# Minibinder design review: a putative HAD superfamily hydrolase

The target is a putative hydrolase of the HAD superfamily from Candidatus Hakubella thermalkaliphila.

Target sequence: MIKGILFDLGDTIVIEDSVTSLLDPQAKLVPYAKEVISALSGQYRLAVVTNTFVSTKLEVKIALHNLALDQYFDVIVTSVDVGYEKPHEEIFRVALQELGFRPSEVVMVGIAHASRRTTSHENCVIFKGDRIEKDVVGANRMGIVSILCKWNDRYPEQIKGEMEKPTYSIHSLKELPQILSEMK

Starting binder sequence: RRLRREFRRRFRRVQANRTRSVRRYFDDLGDDSDDARRERDALLDSYRSNESTRRKLWRNFRAGRFFAS

This is the structural model for those sequences.
């Protein structure tokens, strides 16, 4: 029985192209993120599991507060606080421990935003494979159901190994409630 | 160089946004406890002593990566 949901942050909840920094008040949400997160928070315990470069869980909570989402997340885990990044098992283990759930009781929602964005120096460049290796591989290694959200059509079509195969692929966060209801 | 000036402008904006967001967050909480005040002040103080963070963000900026999460 699924009891919890682990969310990646960048391009899963927050549109990375909409900001140059995590605490930018102009940050925009991935389509349907607030509606879906609000609805799911009534049925599941929600966590953010994110690789951060400099931000701790407190700053991530403040960023979520800027987006009016902090109230819905019971757990926030960052690589800065843990000392290990996804796909390392330790960051997932910390999230499970803080939620109080087993790997079989949670799902991991993330994105494999593998294409490089060749925009101005004001935007980051995201290289192929970084996100799928971190979210999907990390979840699969732990026995956590992985859900890949391809909301922006930039996902590369190549999955190169068994551990890079998500359990489910969706095109919008709106699909999460239905998929989760089918797992009960 | 032009990249360094752009980085400095962005970094200054990042730090200003962080300070503003932290203050707003703790104001919205309305928690006047000593623990909340210490947490806020420690975070704000960490932004003033930021040489290590600046170096990390500069490396990412030069590489074209998202640099402020």
């Amino acid at each position: 029985m699924i009891k919890g949901i682990l969310f990646d942050l960048g391009d899963t909840i927050v549109i990375e192209d909409s900001v140059t920094s995590l605490l930018d008040p102009q940050a925009k949400l991935v389509p349907y993120a607030k509606e879906v997160i609000s609805a799911l928070s009534g049925q599941y315990r929600l966590a953010v599991v994110t690789n951060t470069f400099v931000s701790t869980k407190l700053e991530v909570k403040i960023a979520l507060h800027n987006l009016a989402l902090d109230q819905y997340f019971d757990v926030i885990v960052t690589s800065v606080d843990v000392g290990y990044e996804k796909p390392h098992e330790e960051i997932f283990r910390v999230a499970l421990q803080e939620l109080g759930f087993r790997p079989s009781e949670v799902v991991m929602v993330g994105i494999a935003h593998a294409s490089r964005r060749t925009t101005s120096h004001e935007n980051c460049v995201i290289f192929k494979g970084d996100r799928i290796e971190k979210d999907v591989v990390g979840a699969n290694r732990m026995g956590i159901v992985s859900i890949l959200c391809k909301w922006n059509d930039r996902y590369p079509e190549q999955i190169k190994g068994e551990m890079e195969k998500p359990t489910y692929s969706i095109h919008s966060l709106k699909e999460l409630p239905q998929i989760l209801s089918e797992m009960k | 160089r032009r990249l360094r000036r752009e980085f400095r402008r962005r970094f200054r904006r990042v730090q200003a946004n962080r300070t503003r967001s932290v203050r707003r967050y703790f104001d919205d909480l309305g928690d006047d406890s000593d623990d909340a005040r210490r947490e806020r002040d420690a975070l704000l103080d960490s932004y003033r002593s930021n040489e290590s963070t600046r170096r990390k963000l500069w490396r990412n900026f030069r590489a074209g990566r998202f640099f402020a999460s």

All structures and binding outcomes here are computed predictions, not laboratory measurements.

## Trial 1

The starting binder takes three swaps: R to E at position 13, A to K at 63 and A to D at 68. Taken as a set, they appear to favor binding in the prediction, and this design becomes the incumbent.

Binder A68 lies against target S21 and pairs backbones with L22. D68 instead rests on target T52 and F53, hydrogen bonding to the backbone of F53, V54 and S55 and to the S55 side chain. A carboxylate suits such a run of backbone amides and plausibly drives the gain. Binder K63 only grazes target R117, and binder E13 brings a like charge near target D24.

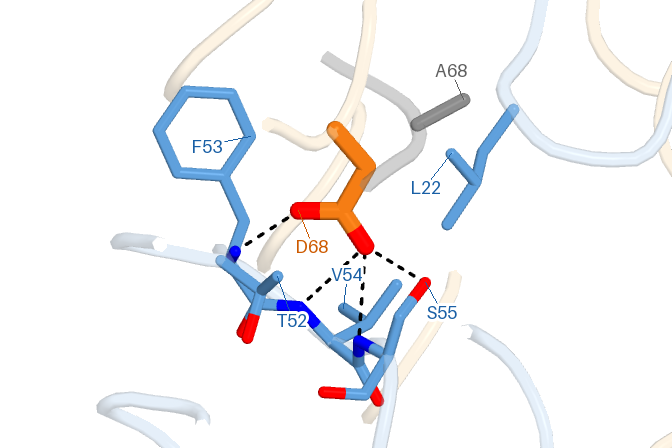
A to D at binder position 68 near target L22 and T52 to S55, with the old binder laid onto the new pose (old side chain gray, new orange, target blue). Throughout, dashed lines are the polar contacts of just the one model drawn; the text follows the consensus of the predictions, so the two can differ.

## Trial 2

Swapping R to N at position 10, E to L at 13 and S to Y at 21 is expected to lower affinity sharply. The incumbent stays.

In helix 1, binder S21 hydrogen bonds to target N66 and the L23 backbone. Y21 trades those bonds for packing against target L23, P25 and N66. Binder N10 and L13 make no lasting contact, and binder S69 loses its bond to the target G10 backbone. The ring may be too bulky for this site, though the swaps are not separated.

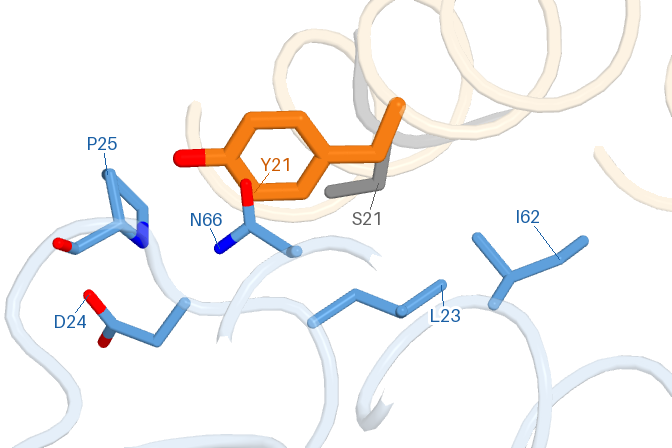
S to Y at binder position 21, with target L23, P25 and N66.

## Trial 3

For R to G at position 1, S to A at 21 and R to K at 62, the predicted outcome against the incumbent is a wash. None is kept.

Binder A21 gives up both serine hydrogen bonds and simply touches target L23. Binder K62 drops a backbone bond to target R117, while position 1 stays out of contact. The serine's bonds therefore look dispensable, and small size may matter more there.

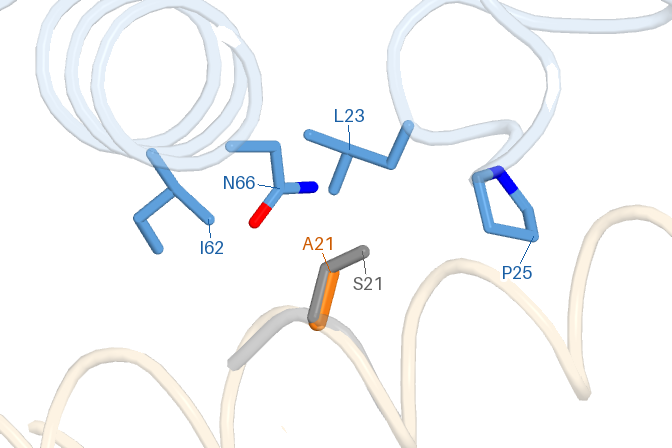
S to A at binder position 21, with target L23, P25, I62 and N66.

## Trial 4

Predicted affinity after E to Q at position 6, Y to R at 47 and G to Q at 64 stands below that of the incumbent, which remains.

In helix 2, binder Y47 both leans on target E59 and hydrogen bonds to it. R47 holds no contact despite its complementary charge, which is the likeliest cost. Binder Q64 adds a hydrogen bond to target T119 without rescuing the design, and binder Q6 stays off the interface.

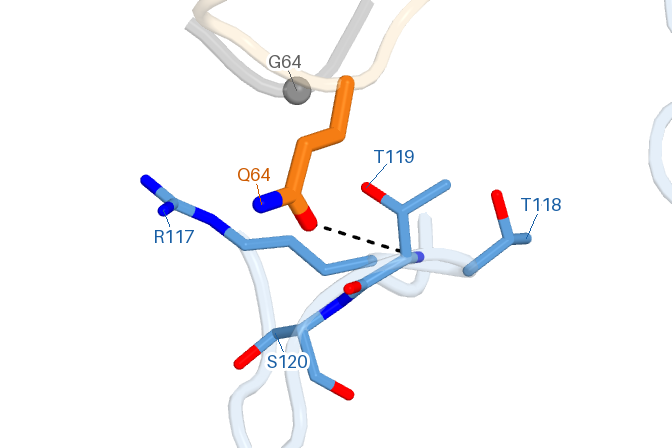
G to Q at binder position 64, with target R117 to S120.

## Trial 5

Taken together, L to P at position 3, R to Q at 62 and K to E at 63 appear binding-neutral in the prediction. The incumbent is unchanged.

Binder E63 forms a salt bridge with target R117, which the lysine only brushes. However, binder Q62 loses the backbone bond to that arginine, binder S69 loses its bond to target G10, and binder P3 gives up a faint touch on target S120. These changes may cancel out.

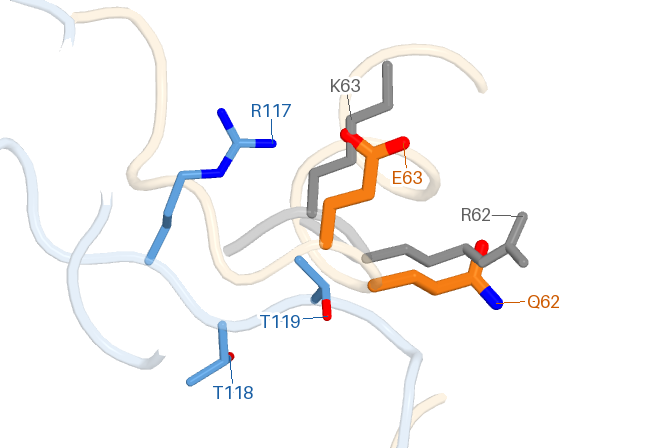
K to E at binder position 63 and R to Q at 62, with target R117, T118 and T119.

## Trial 6

Swapping R to H at position 1, E to M at 13 and R to E at 62 is expected to leave affinity intact. The incumbent holds.

Binder M13 removes the like charge near target D24 but only skims T20. Binder H1 contacts nothing, E62 loses the bond to target R117, and binder S69 lets go of target L9 and G10. Either the charge relief is worth little or these losses offset it.

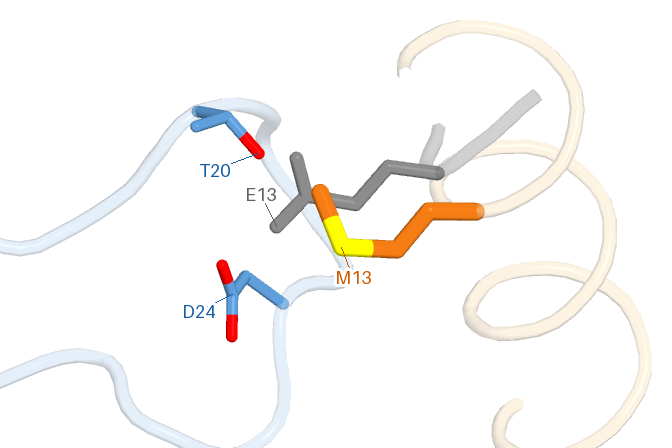
E to M at binder position 13, with target T20 and D24.

## Trial 7

For Y to F at position 25, D to E at 68 and S to A at 69, the predicted outcome is a gain over the incumbent. All three carry forward.

Binder F25 keeps the tyrosine's packing on target K61, I62 and H65, so the hydroxyl seems unnecessary. Binder E68 retains the aspartate's hydrogen bonds and now lies against target L22, F53 and S55. Binder A69 still touches target L9, and its backbone bonds to target G10 and T50. A better seated tail is a reasonable explanation, but no single swap can claim it.

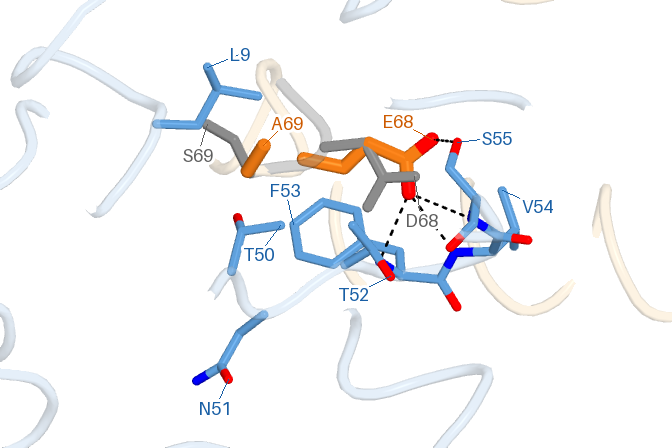
D to E at binder position 68 and S to A at 69, with target L9 and T50 to S55.

## Trial 8

Modelled affinity after V to Q at position 14, E to L at 39 and E to V at 68 falls below the incumbent's. The swaps are dropped.

Without a carboxylate, binder V68 loses the bonds to target F53, V54 and S55 and pairs backbones with T20 and L22 instead. Binder A69 leaves target L9 and G10, and the salt bridge from binder R18 to target E59 disappears. Binder Q14 adds a bond to the target T20 backbone, and binder L39 stays on target L58, so the missing acid at 68 is the main suspect.

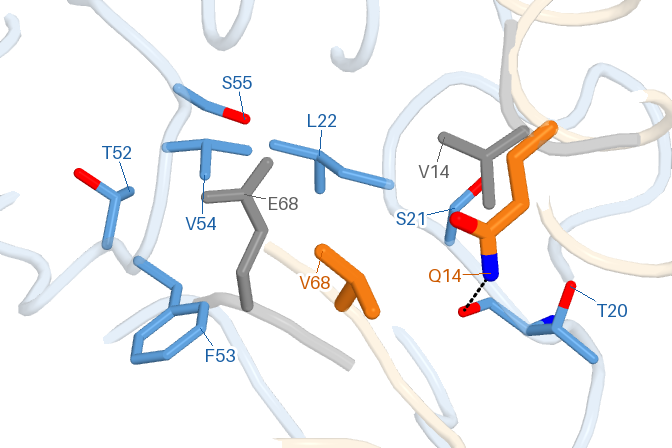
E to V at binder position 68 and V to Q at 14, with target T20 to L22 and T52 to S55.

## Trial 9

As a group, N to H at position 17, N to E at 60 and E to D at 68 appear neutral for predicted binding. The incumbent stays.

Binder D68 preserves the hydrogen bonds to target F53, V54 and S55, suggesting that either acid serves. Binder H17 stays on target D24 and P25 and adds a bond to target S21, while binder E60 remains against target F53. New contacts with target R117 and T118 may balance the bonds that binder A69 loses to target G10 and T50.

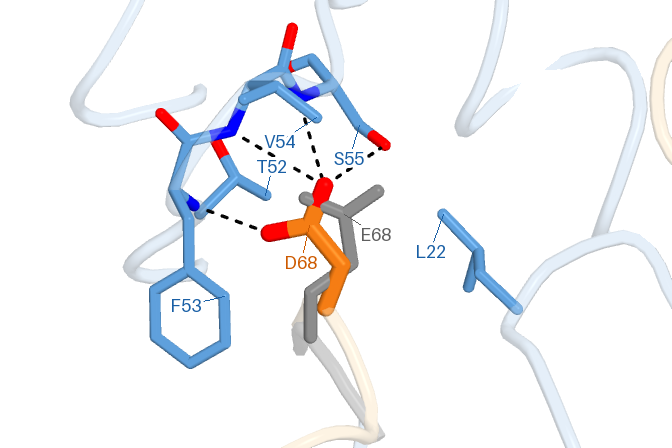
E to D at binder position 68, with target L22 and T52 to S55.

## Trial 10

Swapping R to Y at position 10, R to K at 62 and F to Y at 66 is expected to raise affinity. This design becomes the incumbent.

In the tail, binder F66 only brushes target T20 and S21, whereas Y66 rests on target T118 and hydrogen bonds to it. Binder Y10 grazes target T20 just as the arginine does, and binder position 62 has no stable contact either way. Binder N17 also gains a bond to target D24, and binder S21 settles against target L23. The new hydroxyl at 66 is the most direct explanation, though it is not isolated.

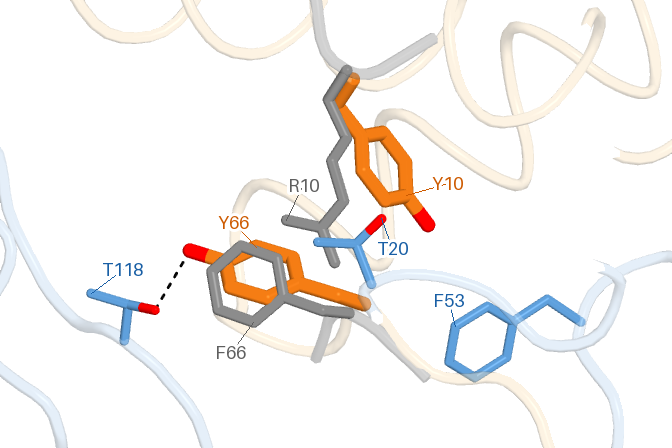
F to Y at binder position 66 and R to Y at 10, with target T20, F53 and T118.

## Trial 11

For N to F at position 17, R to F at 24 and K to L at 56, the computed outcome against the incumbent is a loss. None carries forward.

Binder F17 covers target S21, D24 and P25 but cannot reproduce the asparagine's hydrogen bond to D24. Binder F24 adds packing on target H65, and binder L56 stays on target V54. Covering an aspartate with a nonpolar ring may cost more than the added packing returns.

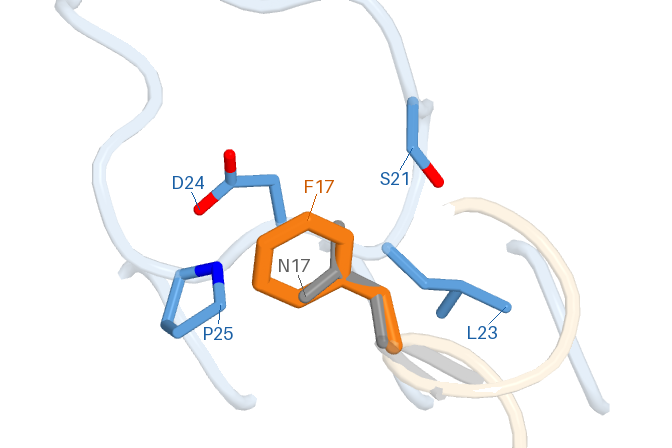
N to F at binder position 17, with target S21, L23, D24 and P25.

## Trial 12

Predicted affinity after R to L at position 18, F to V at 25 and E to R at 68 stands far below that of the incumbent, which remains.

The complex cannot be modelled reliably, so no new contacts explain the result. In the incumbent, binder R18 forms a salt bridge with target E59, binder F25 covers target K61, I62 and H65, and binder E68 bonds to target F53 through S55. The swaps plausibly undermine all three anchors at once.

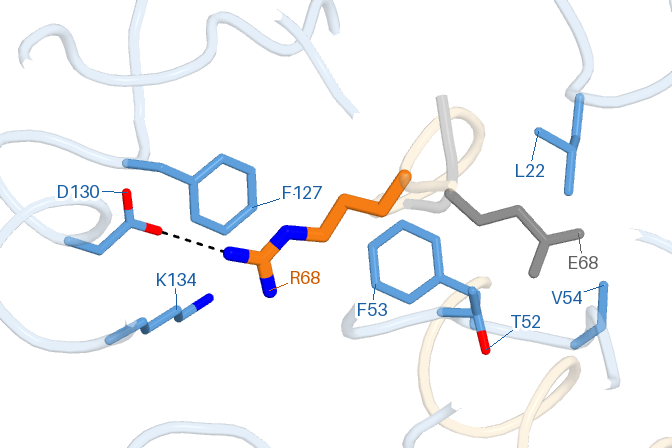
E to R at binder position 68, with target L22, T52 to V54, D130 and K134.

## Trial 13

Taken together, R to Y at position 2, E to Y at 6 and A to P at 69 appear to disfavor binding in the prediction. The incumbent holds.

Binder A69 touches target L9 and pairs backbones with G10 and N51. P69 instead bonds to target F53, V54 and S55, and binder E68 loses its packing on target T52. Neither new tyrosine makes more than a glancing contact. Proline's constrained backbone and missing amide hydrogen may prevent the original tail placement.

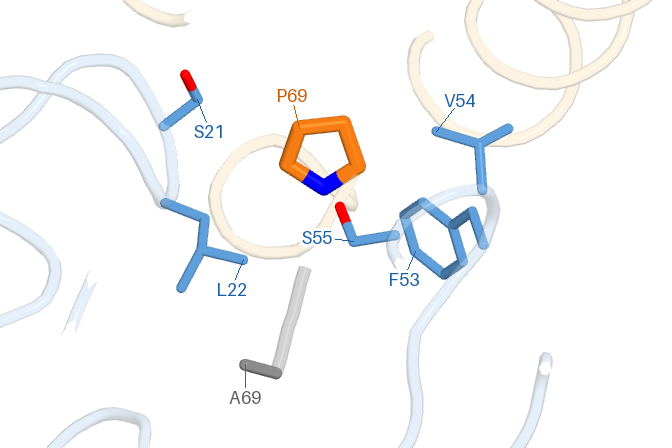
A to P at binder position 69 near target S21, L22 and F53 to S55, with the old binder laid onto the new pose.

## Trial 14

Swapping D to E at position 28, F to W at 67 and A to L at 69 is expected to lower affinity. The swaps are discarded.

Binder W67 keeps the phenylalanine's contacts with target V14, E16, V19, S21 and L22 and also reaches L9. Binder L69 loses target L9, G10 and N51 and merely grazes T52. Binder E28 still bonds to target H65 but no longer packs against it. The larger tail residues may compete for limited room near target L9.

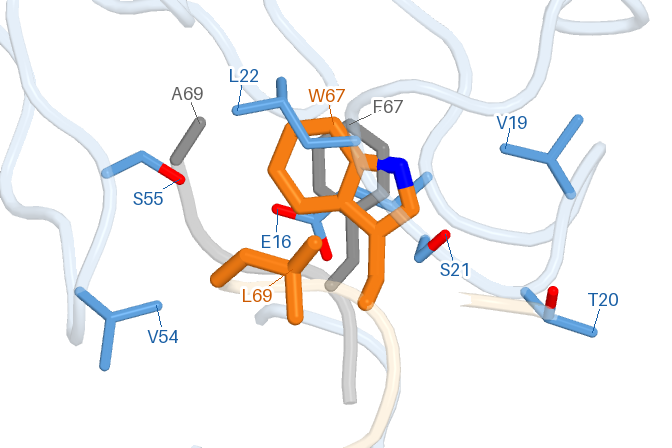
F to W at binder position 67 and A to L at 69, with target E16, V19 to L22, V54 and S55.

## Trial 15

For L to Y at position 3, R to N at 24 and E to R at 68, the predicted outcome is a loss. The incumbent stays.

Binder R68 finds contacts with target N51, T52 and F53, but gives up the acid's bonds to V54 and S55 and brings positive charge near target R131 and K134. Binder Y3 and N24 make no lasting contact, so the charge reversal is the probable cause.

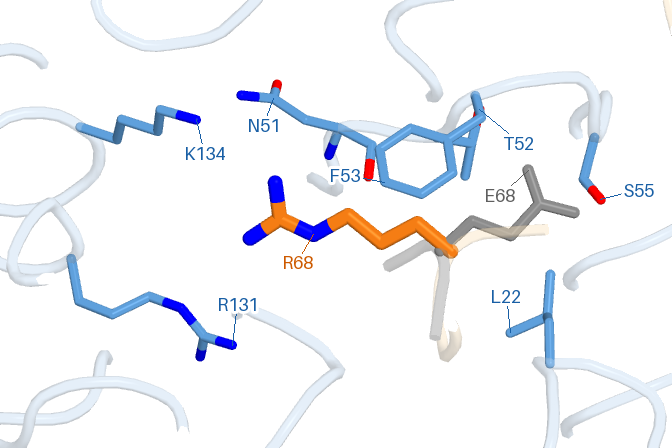
E to R at binder position 68, with target N51 to F53, S55, R131 and K134.

## Trial 16

Computed affinity after L to W at position 3, E to I at 68 and A to K at 69 stands below the incumbent's. None is kept.

Binder I68, like valine earlier, shifts to backbone pairing with target T20 and L22. Binder K69 leaves target L9, G10 and N51, bonds through its backbone to target F53 through S55, and forms a salt bridge with target E16. Binder W3 stays out of contact. The rearranged tail seems a poor substitute for an acid followed by a small residue.

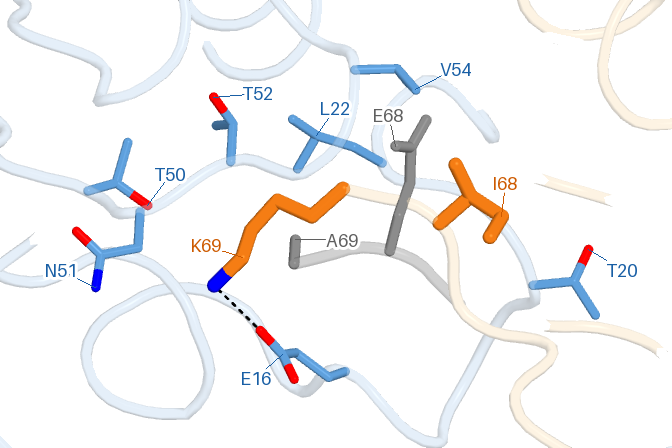
A to K at binder position 69 and E to I at 68 near target E16, T20, L22, T52 and V54, with the old binder laid onto the new pose.

## The final design and what the predictions favor

The best design comes from trial 10, includes the swaps retained from trials 1 and 7, and is predicted to bind far better than the start, with a confidently modelled interface.

Final binder sequence: RRLRREFRRYFREVQANRTRSVRRFFDDLGDDSDDARRERDALLDSYRSNESTRRKLWRNFKKGRYFEA

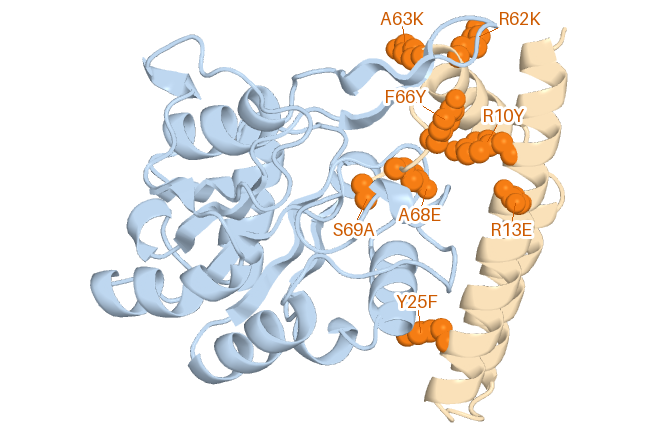
The whole final complex, with the target pale blue, the binder pale orange and side chains that differ from the start as orange spheres.

Every trial combines swaps, so preferences at single positions are inferences. The predictions most consistently favor an acid, D or E, at binder position 68, bonding to the target backbone from F53 to S55. Around it, they favor a small residue at 69 beside target L9 and G10, phenylalanine at 67 against target V14, V19 and L22, and tyrosine at 66 reaching target T118.

On the binder helices, they favor a hydrogen-bonding side chain at 17, a small one at 21 and an aromatic ring at 25, with R18 and Y47 engaging target E59. Binder L43 and L57, never varied, supply nonpolar packing on target L58 and V54 respectively. Binder positions 1 and 62 appear tolerant.

The predictions argue against large rings at binder positions 17 and 21, arginine at 47, proline or long side chains at 69, and above all a nonpolar or positive residue at 68.